The starting design was an 82-residue helical minibinder set against a DUF192 domain-containing protein from Bacillota.

Target sequence: MILRNLSTDEEIAHYIQSAYTFTKRLKGLMFTDELNSGYGLHILPCQSVHTHFMRYPIDVVYCNKSLYVIDIDENLPPGKFGKRRKGAHSVLELPTGTVAHSTLQIGHQLELR

Starting design: GLSEEILKELASVSLPDMIEIARMELEEMEEFEDEEEEEEEREAFKEVLEKFLENPEEGEYEFMQYIMEIIEAVAEEEEEQQ

The predicted pose of the binder on its target:
Amino acid sequence: MILRNLSTDEEIAHYIQSAYTFTKRLKGLMFTDELNSGYGLHILPCQSVHTHFMRYPIDVVYCNKSLYVIDIDENLPPGKFGKRRKGAHSVLELPTGTVAHSTLQIGHQLELR
Amino acid sequence: GLSEEILKELASVSLPDMIEIARMELEEMEEFEDEEEEEEEREAFKEVLEKFLENPEEGEYEFMQYIMEIIEAVAEEEEEQQ
Repeated sequence: MILRNLSTDEEIAHYIQSAYTFTKRLKGLMFTDELNSGYGLHILPCQSVHTHFMRYPIDVVYCNKSLYVIDIDENLPPGKFGKRRKGAHSVLELPTGTVAHSTLQIGHQLELR
Repeated sequence: GLSEEILKELASVSLPDMIEIARMELEEMEEFEDEEEEEEEREAFKEVLEKFLENPEEGEYEFMQYIMEIIEAVAEEEEEQQ
């Protein structure tokens, strides 16, 4: 899937994988060696993350049911817990630095195709 | 291989952190109970987590084994689809 920022008309990532089943959400990105630029994972349903069993840091984008960005954790290192975001319905896990090098901000609406 | 790497990483997590992971996973399952598929897998994991939280020192091994089995099953599916 392609991730686009509708608010700024920017393609953020071109290869977003889905974790939409219970077992895929459980695994997430655990025990993977890398997450390449332009890649990511969309986790649905989800409102909290942790980075235990991660091998690299990530950016975490919390979205509501309409894919509006409600909060962001930039550069979340391995072995940490993200804060629970009430109102989040899904999460995007992206390579560290993706948010900083994009137009993405809280309040923007995203699209996955 | 993959199992050895998983075991090393599972063993590196402290018991207090494993307890927090288990609590977080139970909270997520409760929050999204009406949206979940795979009810049998979900209920089996819930039982493992509940037993672990009741007696963490006795339940930790079963919890770690369940995590490893899920990760290996998902990894095998991804390889077969490539």

The binder covered several target loops and a short helix. Its first helix lay against the target's F31, F53 and R55, while its second ran from the target's H52 and F81 past H50 to P45 and H89. The third and fourth helices, with the acidic loop before them, met the target's stretch from F22 to K27. All structures here were computed, and every change in binding reflects how a prediction rated the interface, not a measurement.

## Trial 1: F32L+E35I

F32L+E35I, both in the binder's second helix, left predicted affinity about the same. The smaller leucine kept the target's P45 and Q47 but no longer reached C46 or H89. Isoleucine stayed against the target's P45 and H89, without the glutamate's hydrogen bond to the histidine. New contacts, including a hydrogen bond from binder E25 to target H50, may have offset these losses. The starting design stayed in place.

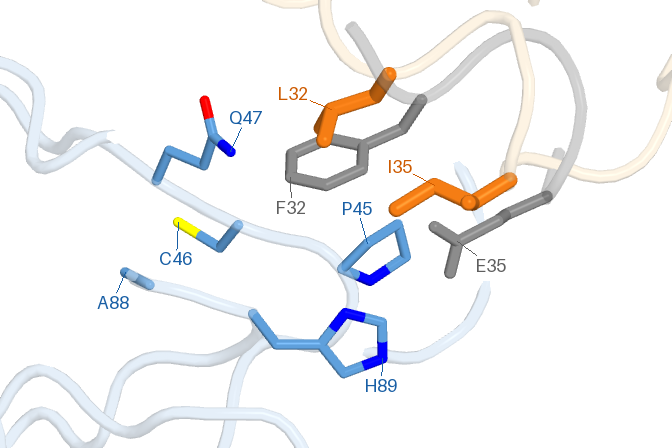
F32L+E35I beside the target's P45, C46, Q47 and H89, with old side chains in gray, new ones in orange and target residues in blue. Only one of the repeated predictions is pictured each time, with dashes for its possible hydrogen bonds; a bond that most other predictions lack is treated as absent in the text.

## Trial 2: E25F+E28F

The pair E25F+E28F, also in the second helix, was predicted to weaken binding. Binder E25 had only grazed the target's L26 and H50, and phenylalanine settled against both. At position 28, the ring met target C46 but gave up hydrogen bonds to S48 and the backbone of Q47. Binder I21 also lost target H50, and binder M24 lost S48 and V49, suggesting that the bulky rings displaced the helix. Neither swap was kept.

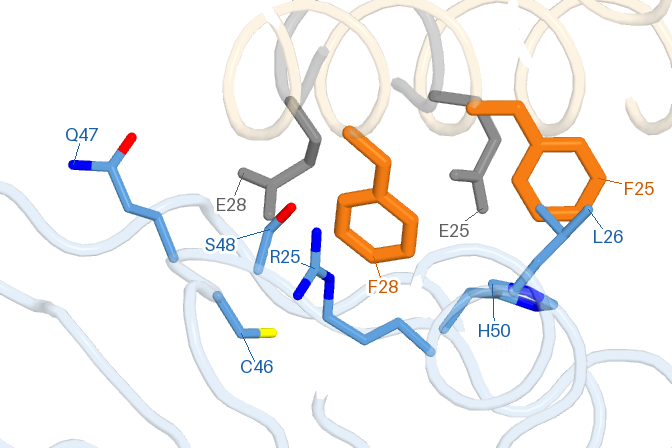
E25F+E28F with the target's L26, C46, Q47, S48 and H50.

## Trial 3: E28M

With E28M alone, the prediction hardly moved, and the swap was not adopted. Methionine made the same trade as phenylalanine had, exchanging hydrogen bonds to the target's Q47 and S48 for contact with C46. Those bonds therefore looked dispensable, and their loss alone probably did not explain the previous result.

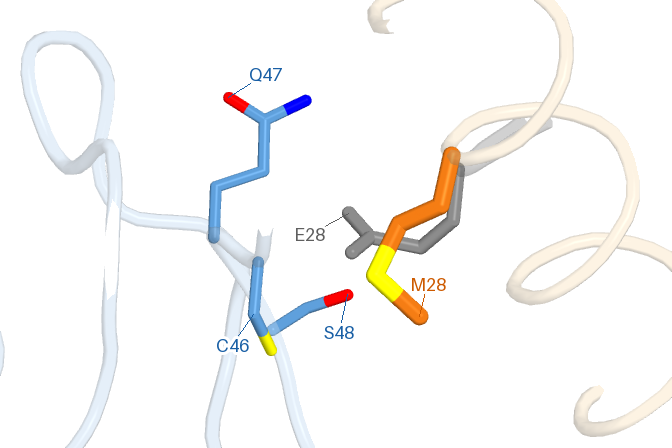
E28M near the target's C46, Q47 and S48.

## Trial 4: E78L

E78L, near the end of the fourth helix, came out level in the prediction and was set aside. Neither side chain made lasting contact with the target, so the leucine presumably had no surface to bury itself against.

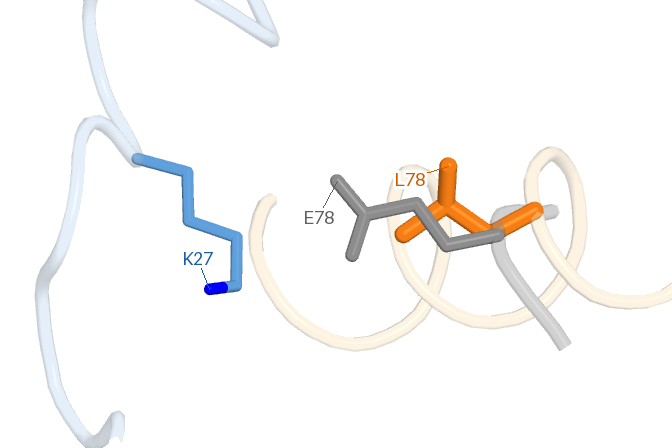
E78L and the target's K27.

## Trial 5: E9Y+E20D

Predicted affinity held steady with E9Y+E20D. In the first helix, E9 had touched the target's F31 and formed a salt bridge with R55. Tyrosine gave up that bridge, but lay against the target's F31, H52 and F53 and hydrogen-bonded to the backbone of F53. In the second helix, the shorter D20 still reached target F81. The pair was not carried forward.

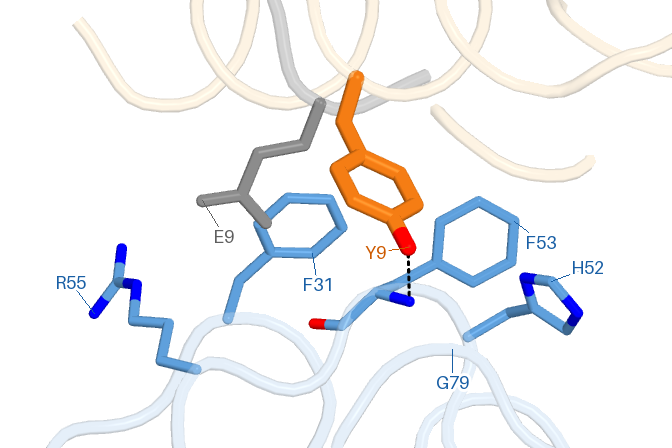
E9Y among the target's F31, H52, F53 and R55.

## Trial 6: E9Y

On its own, E9Y was again predicted to leave binding essentially unchanged. The ring rested against the target's F31 and F53, and the salt bridge to R55 was gone. Aromatic contact and charge pairing seemed to be worth about the same here, and the starting design remained the best design so far.

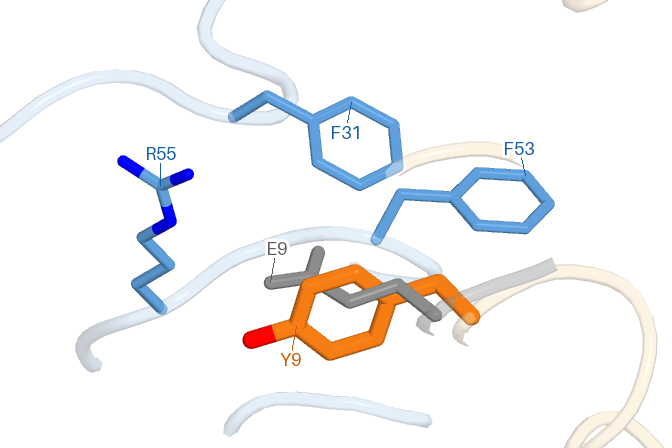
E9Y with the target's F31, F53 and R55.

## Trial 7: E25K+E41K

E25K+E41K came out far behind in the prediction. Binder E25 had only brushed the target's L26 and H50, and E41, in the third helix, had only brushed F22. The variant could not be placed reliably on the target, so there were no new contacts to interpret. Reversing these charges may have hurt an acidic binder's fit to a surface bearing the target's K24, R25 and K27, or disturbed its own helices. The pair was discarded.

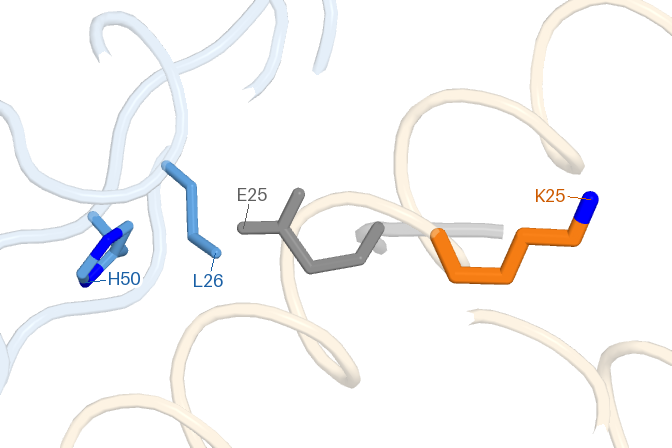
E25K beside the target's L26 and H50.

## Trial 8: E27K

E27K, in the second helix, made no real difference to predicted affinity. The glutamate's salt bridge with target R84 disappeared, and lysine found no regular partner. That bridge apparently contributed little, and the binder could evidently tolerate a charge reversal here. The swap was not retained.

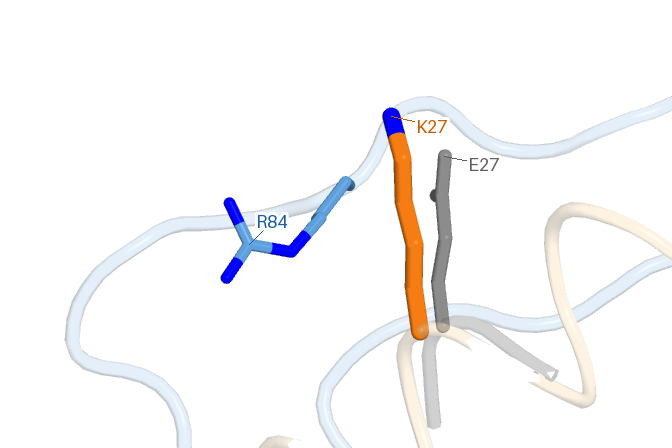
E27K and the target's R84.

## Trial 9: M24L

The prediction put M24L on a par with the best design so far. Methionine had stretched from the second helix across the target's S48, V49, H50 and F81, whereas the shorter, branched leucine kept only H50 and F81. Binder E25 meanwhile gained contact with target L26. The smaller footprint seemed sufficient, but methionine stayed.

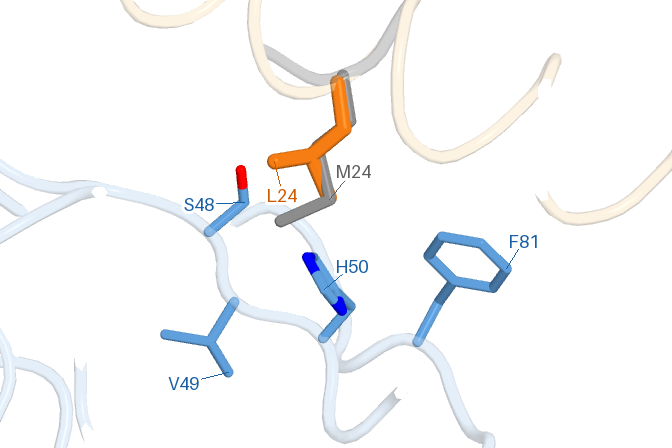
M24L against the target's S48, V49, H50 and F81.

## Trial 10: I6R+E37D

Predicted affinity increased with I6R+E37D. In the first helix, arginine lay against target F31 as isoleucine had, something its long hydrocarbon stem allows. In the loop after the second helix, E37 had lacked a steady partner, but aspartate touched target T21 and hydrogen-bonded to the backbone of F22. Binder E38 added a hydrogen bond to the backbone of target T23, and binder M68 and I71 gained the target's F31 and M30, respectively.

Carboxylates suit the exposed backbone NH groups at the start of a helix, which is where the target's F22 and T23 sit. That offered a plausible explanation, although neither swap was tested alone. This variant became the best design so far.

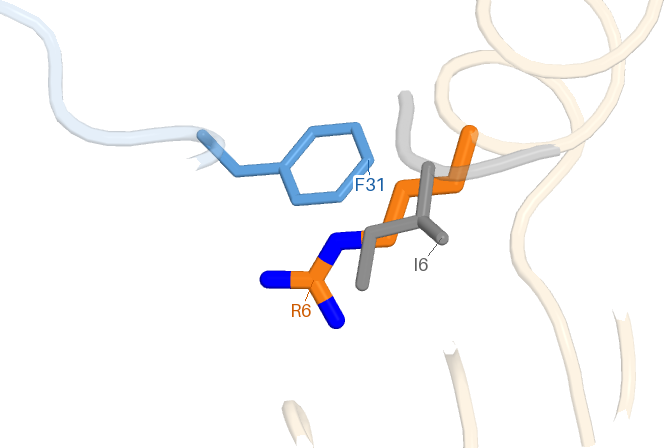
I6R next to the target's F31.

## Trial 11: L10M

Added to that design, L10M left predicted binding much as it was. Leucine in the first helix now touched only the target's F53, and methionine reached F31 as well. A flexible, nonpolar chain suits such aromatic neighbors, but the extra contact brought no clear benefit, and leucine was retained.

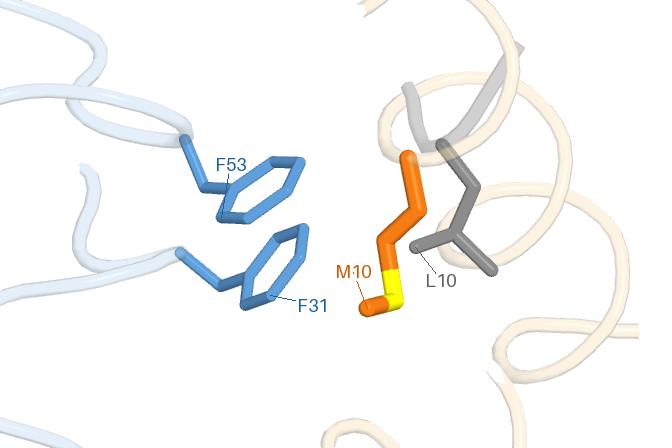
L10M with the target's F31 and F53.

## Trial 12: E20R+E28M

E20R+E28M came out neither ahead nor behind in the prediction. Arginine lay against target F81 just as glutamate and aspartate had, suggesting that charge mattered little at position 20. Methionine once more replaced hydrogen bonds to the target's Q47 and S48 with a C46 contact. Elsewhere, binder R6 came close to the similarly charged target R55. Both swaps were dropped.

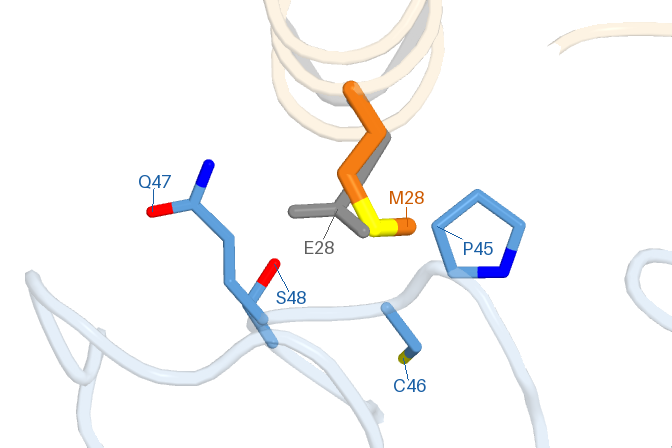
E28M alongside the target's P45, C46, Q47 and S48.

## Trial 13: E25R+F32Y

With E25R+F32Y, predicted affinity decreased sharply. Binder E25 had been at the fringe of the target's L26 and H50, while F32 had nestled among P45, C46, Q47 and H89. No trustworthy placement emerged for the variant. As in trial 7, position 25 had become positive, making that charge a reasonable suspect, though the tyrosine's hydroxyl might also have fitted poorly. The best design so far was unchanged.

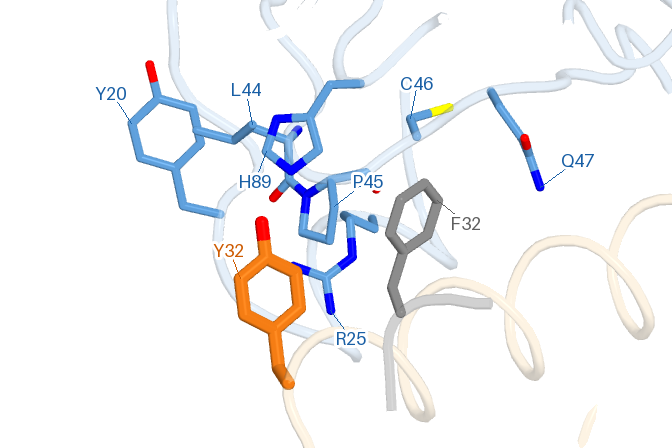
F32Y, with the variant overlaid on the earlier design's pose, near the target's P45, C46, Q47 and H89.

## Trial 14: E31F+A75E

E31F+A75E was predicted to strengthen binding. At position 31 in the second helix, phenylalanine kept the contact with target Q47 but lost a salt bridge to R84. In the fourth helix, alanine had scarcely reached target K27, and the longer glutamate lay against it, although binder E78 lost its own salt bridge to that lysine. Binder L10 also regained target F31.

A broad ring over the glutamine or an acid near the lysine could each have helped, but their effects were not separated. Both swaps were carried forward.

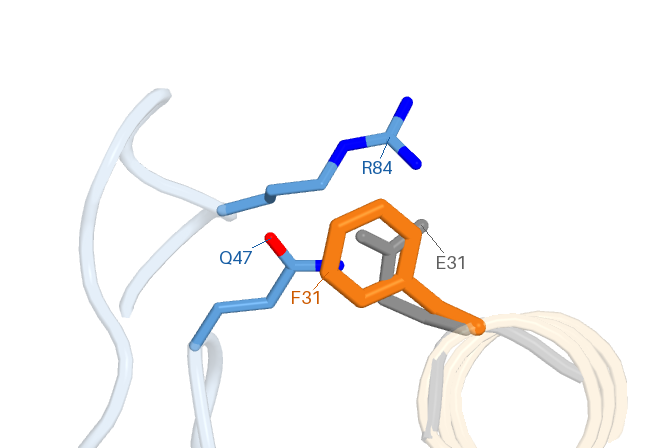
E31F beside the target's Q47 and R84.

## Trial 15: L10M

Tried in this new background, L10M came out ahead in the prediction. Leucine and methionine both touched the target's F31 and F53, so the local contacts did not explain the result. Farther away, binder E25 gained target L26 and binder E38 gained T21, while binder V13 lost target H52. Since the same swap had been neutral in trial 11, its value seemed to depend on the rest of the design. It joined the best design so far.

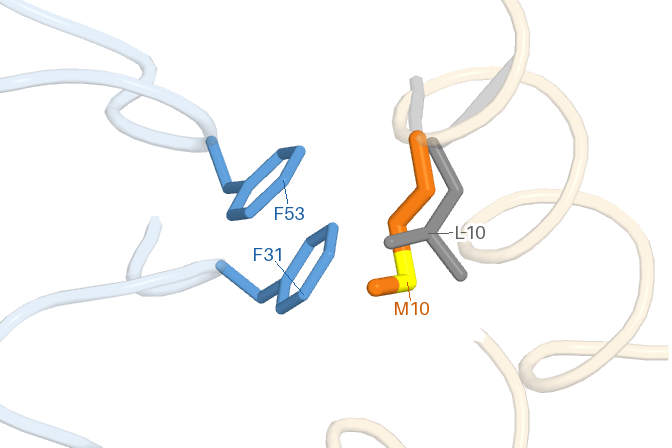
L10M between the target's F31 and F53.

## Trial 16: V13L+I21Y

Predicted affinity decreased with V13L+I21Y. In the loop after the first helix, leucine added target H52 to valine's contact with F53. In the second helix, I21 had fitted among the target's H50, H52, F53 and F81, but tyrosine kept only H50 and F81. Binder D17 also lost target H52, and binder M24 lost S48 and V49. The ring may have been too large for this spot, though the leucine could have shared responsibility. Neither swap was kept.

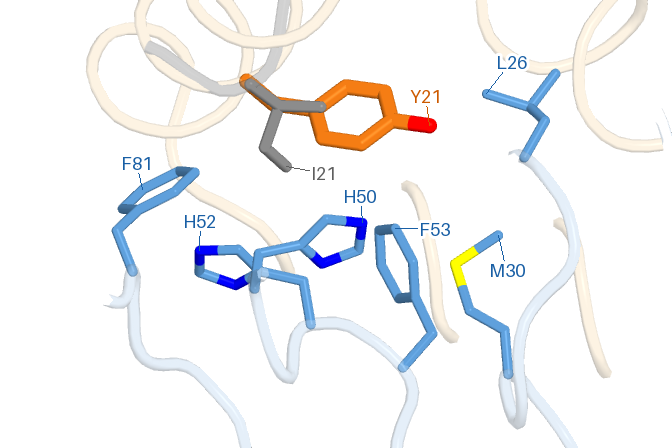
I21Y among the target's H50, H52, F53 and F81.

## The resulting design

The overall best was the design from trial 15, carrying I6R+L10M+E31F+E37D+A75E. It came out far ahead of the start in the prediction, with a confidently modelled interface.

Final design: GLSEERLKEMASVSLPDMIEIARMELEEMEFFEDEEDEEEEREAFKEVLEKFLENPEEGEYEFMQYIMEIIEAVEEEEEEQQ

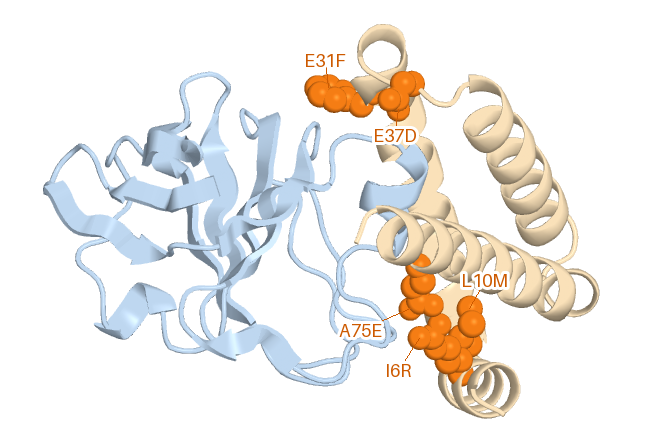
The whole final complex, with the target in pale blue, the binder in pale orange and side chains that differ from the start as orange spheres.

## What this target wants

The predictions favored nonpolar cover for the target's aromatic patch. Binder M10, M68 and I71 met target F31, while binder M10, V13, M18 and I21 met F53. A compact aliphatic side chain suited position 21, with methionine or leucine at 24 beside target H50. Binder F32 covered the target's P45 region, and binder M29, F45, I70 and V74 lined its short helix.

Acidic residues were favored around that helix, with binder D37 and E38 bonding to the backbone at its start and binder E75 beside target K27. D37 arrived together with R6, and E75 with the binder's F31, so the evidence supported these as pairs. The binder's salt bridges at 9 and 27 and hydrogen bonds at 28 were replaceable.

The predictions argued most strongly against variants with a positive charge at binder position 25, and also against those with large rings at 21, or at 25 and 28 together. Each of these involved paired swaps, so the blame on any single residue remained an inference.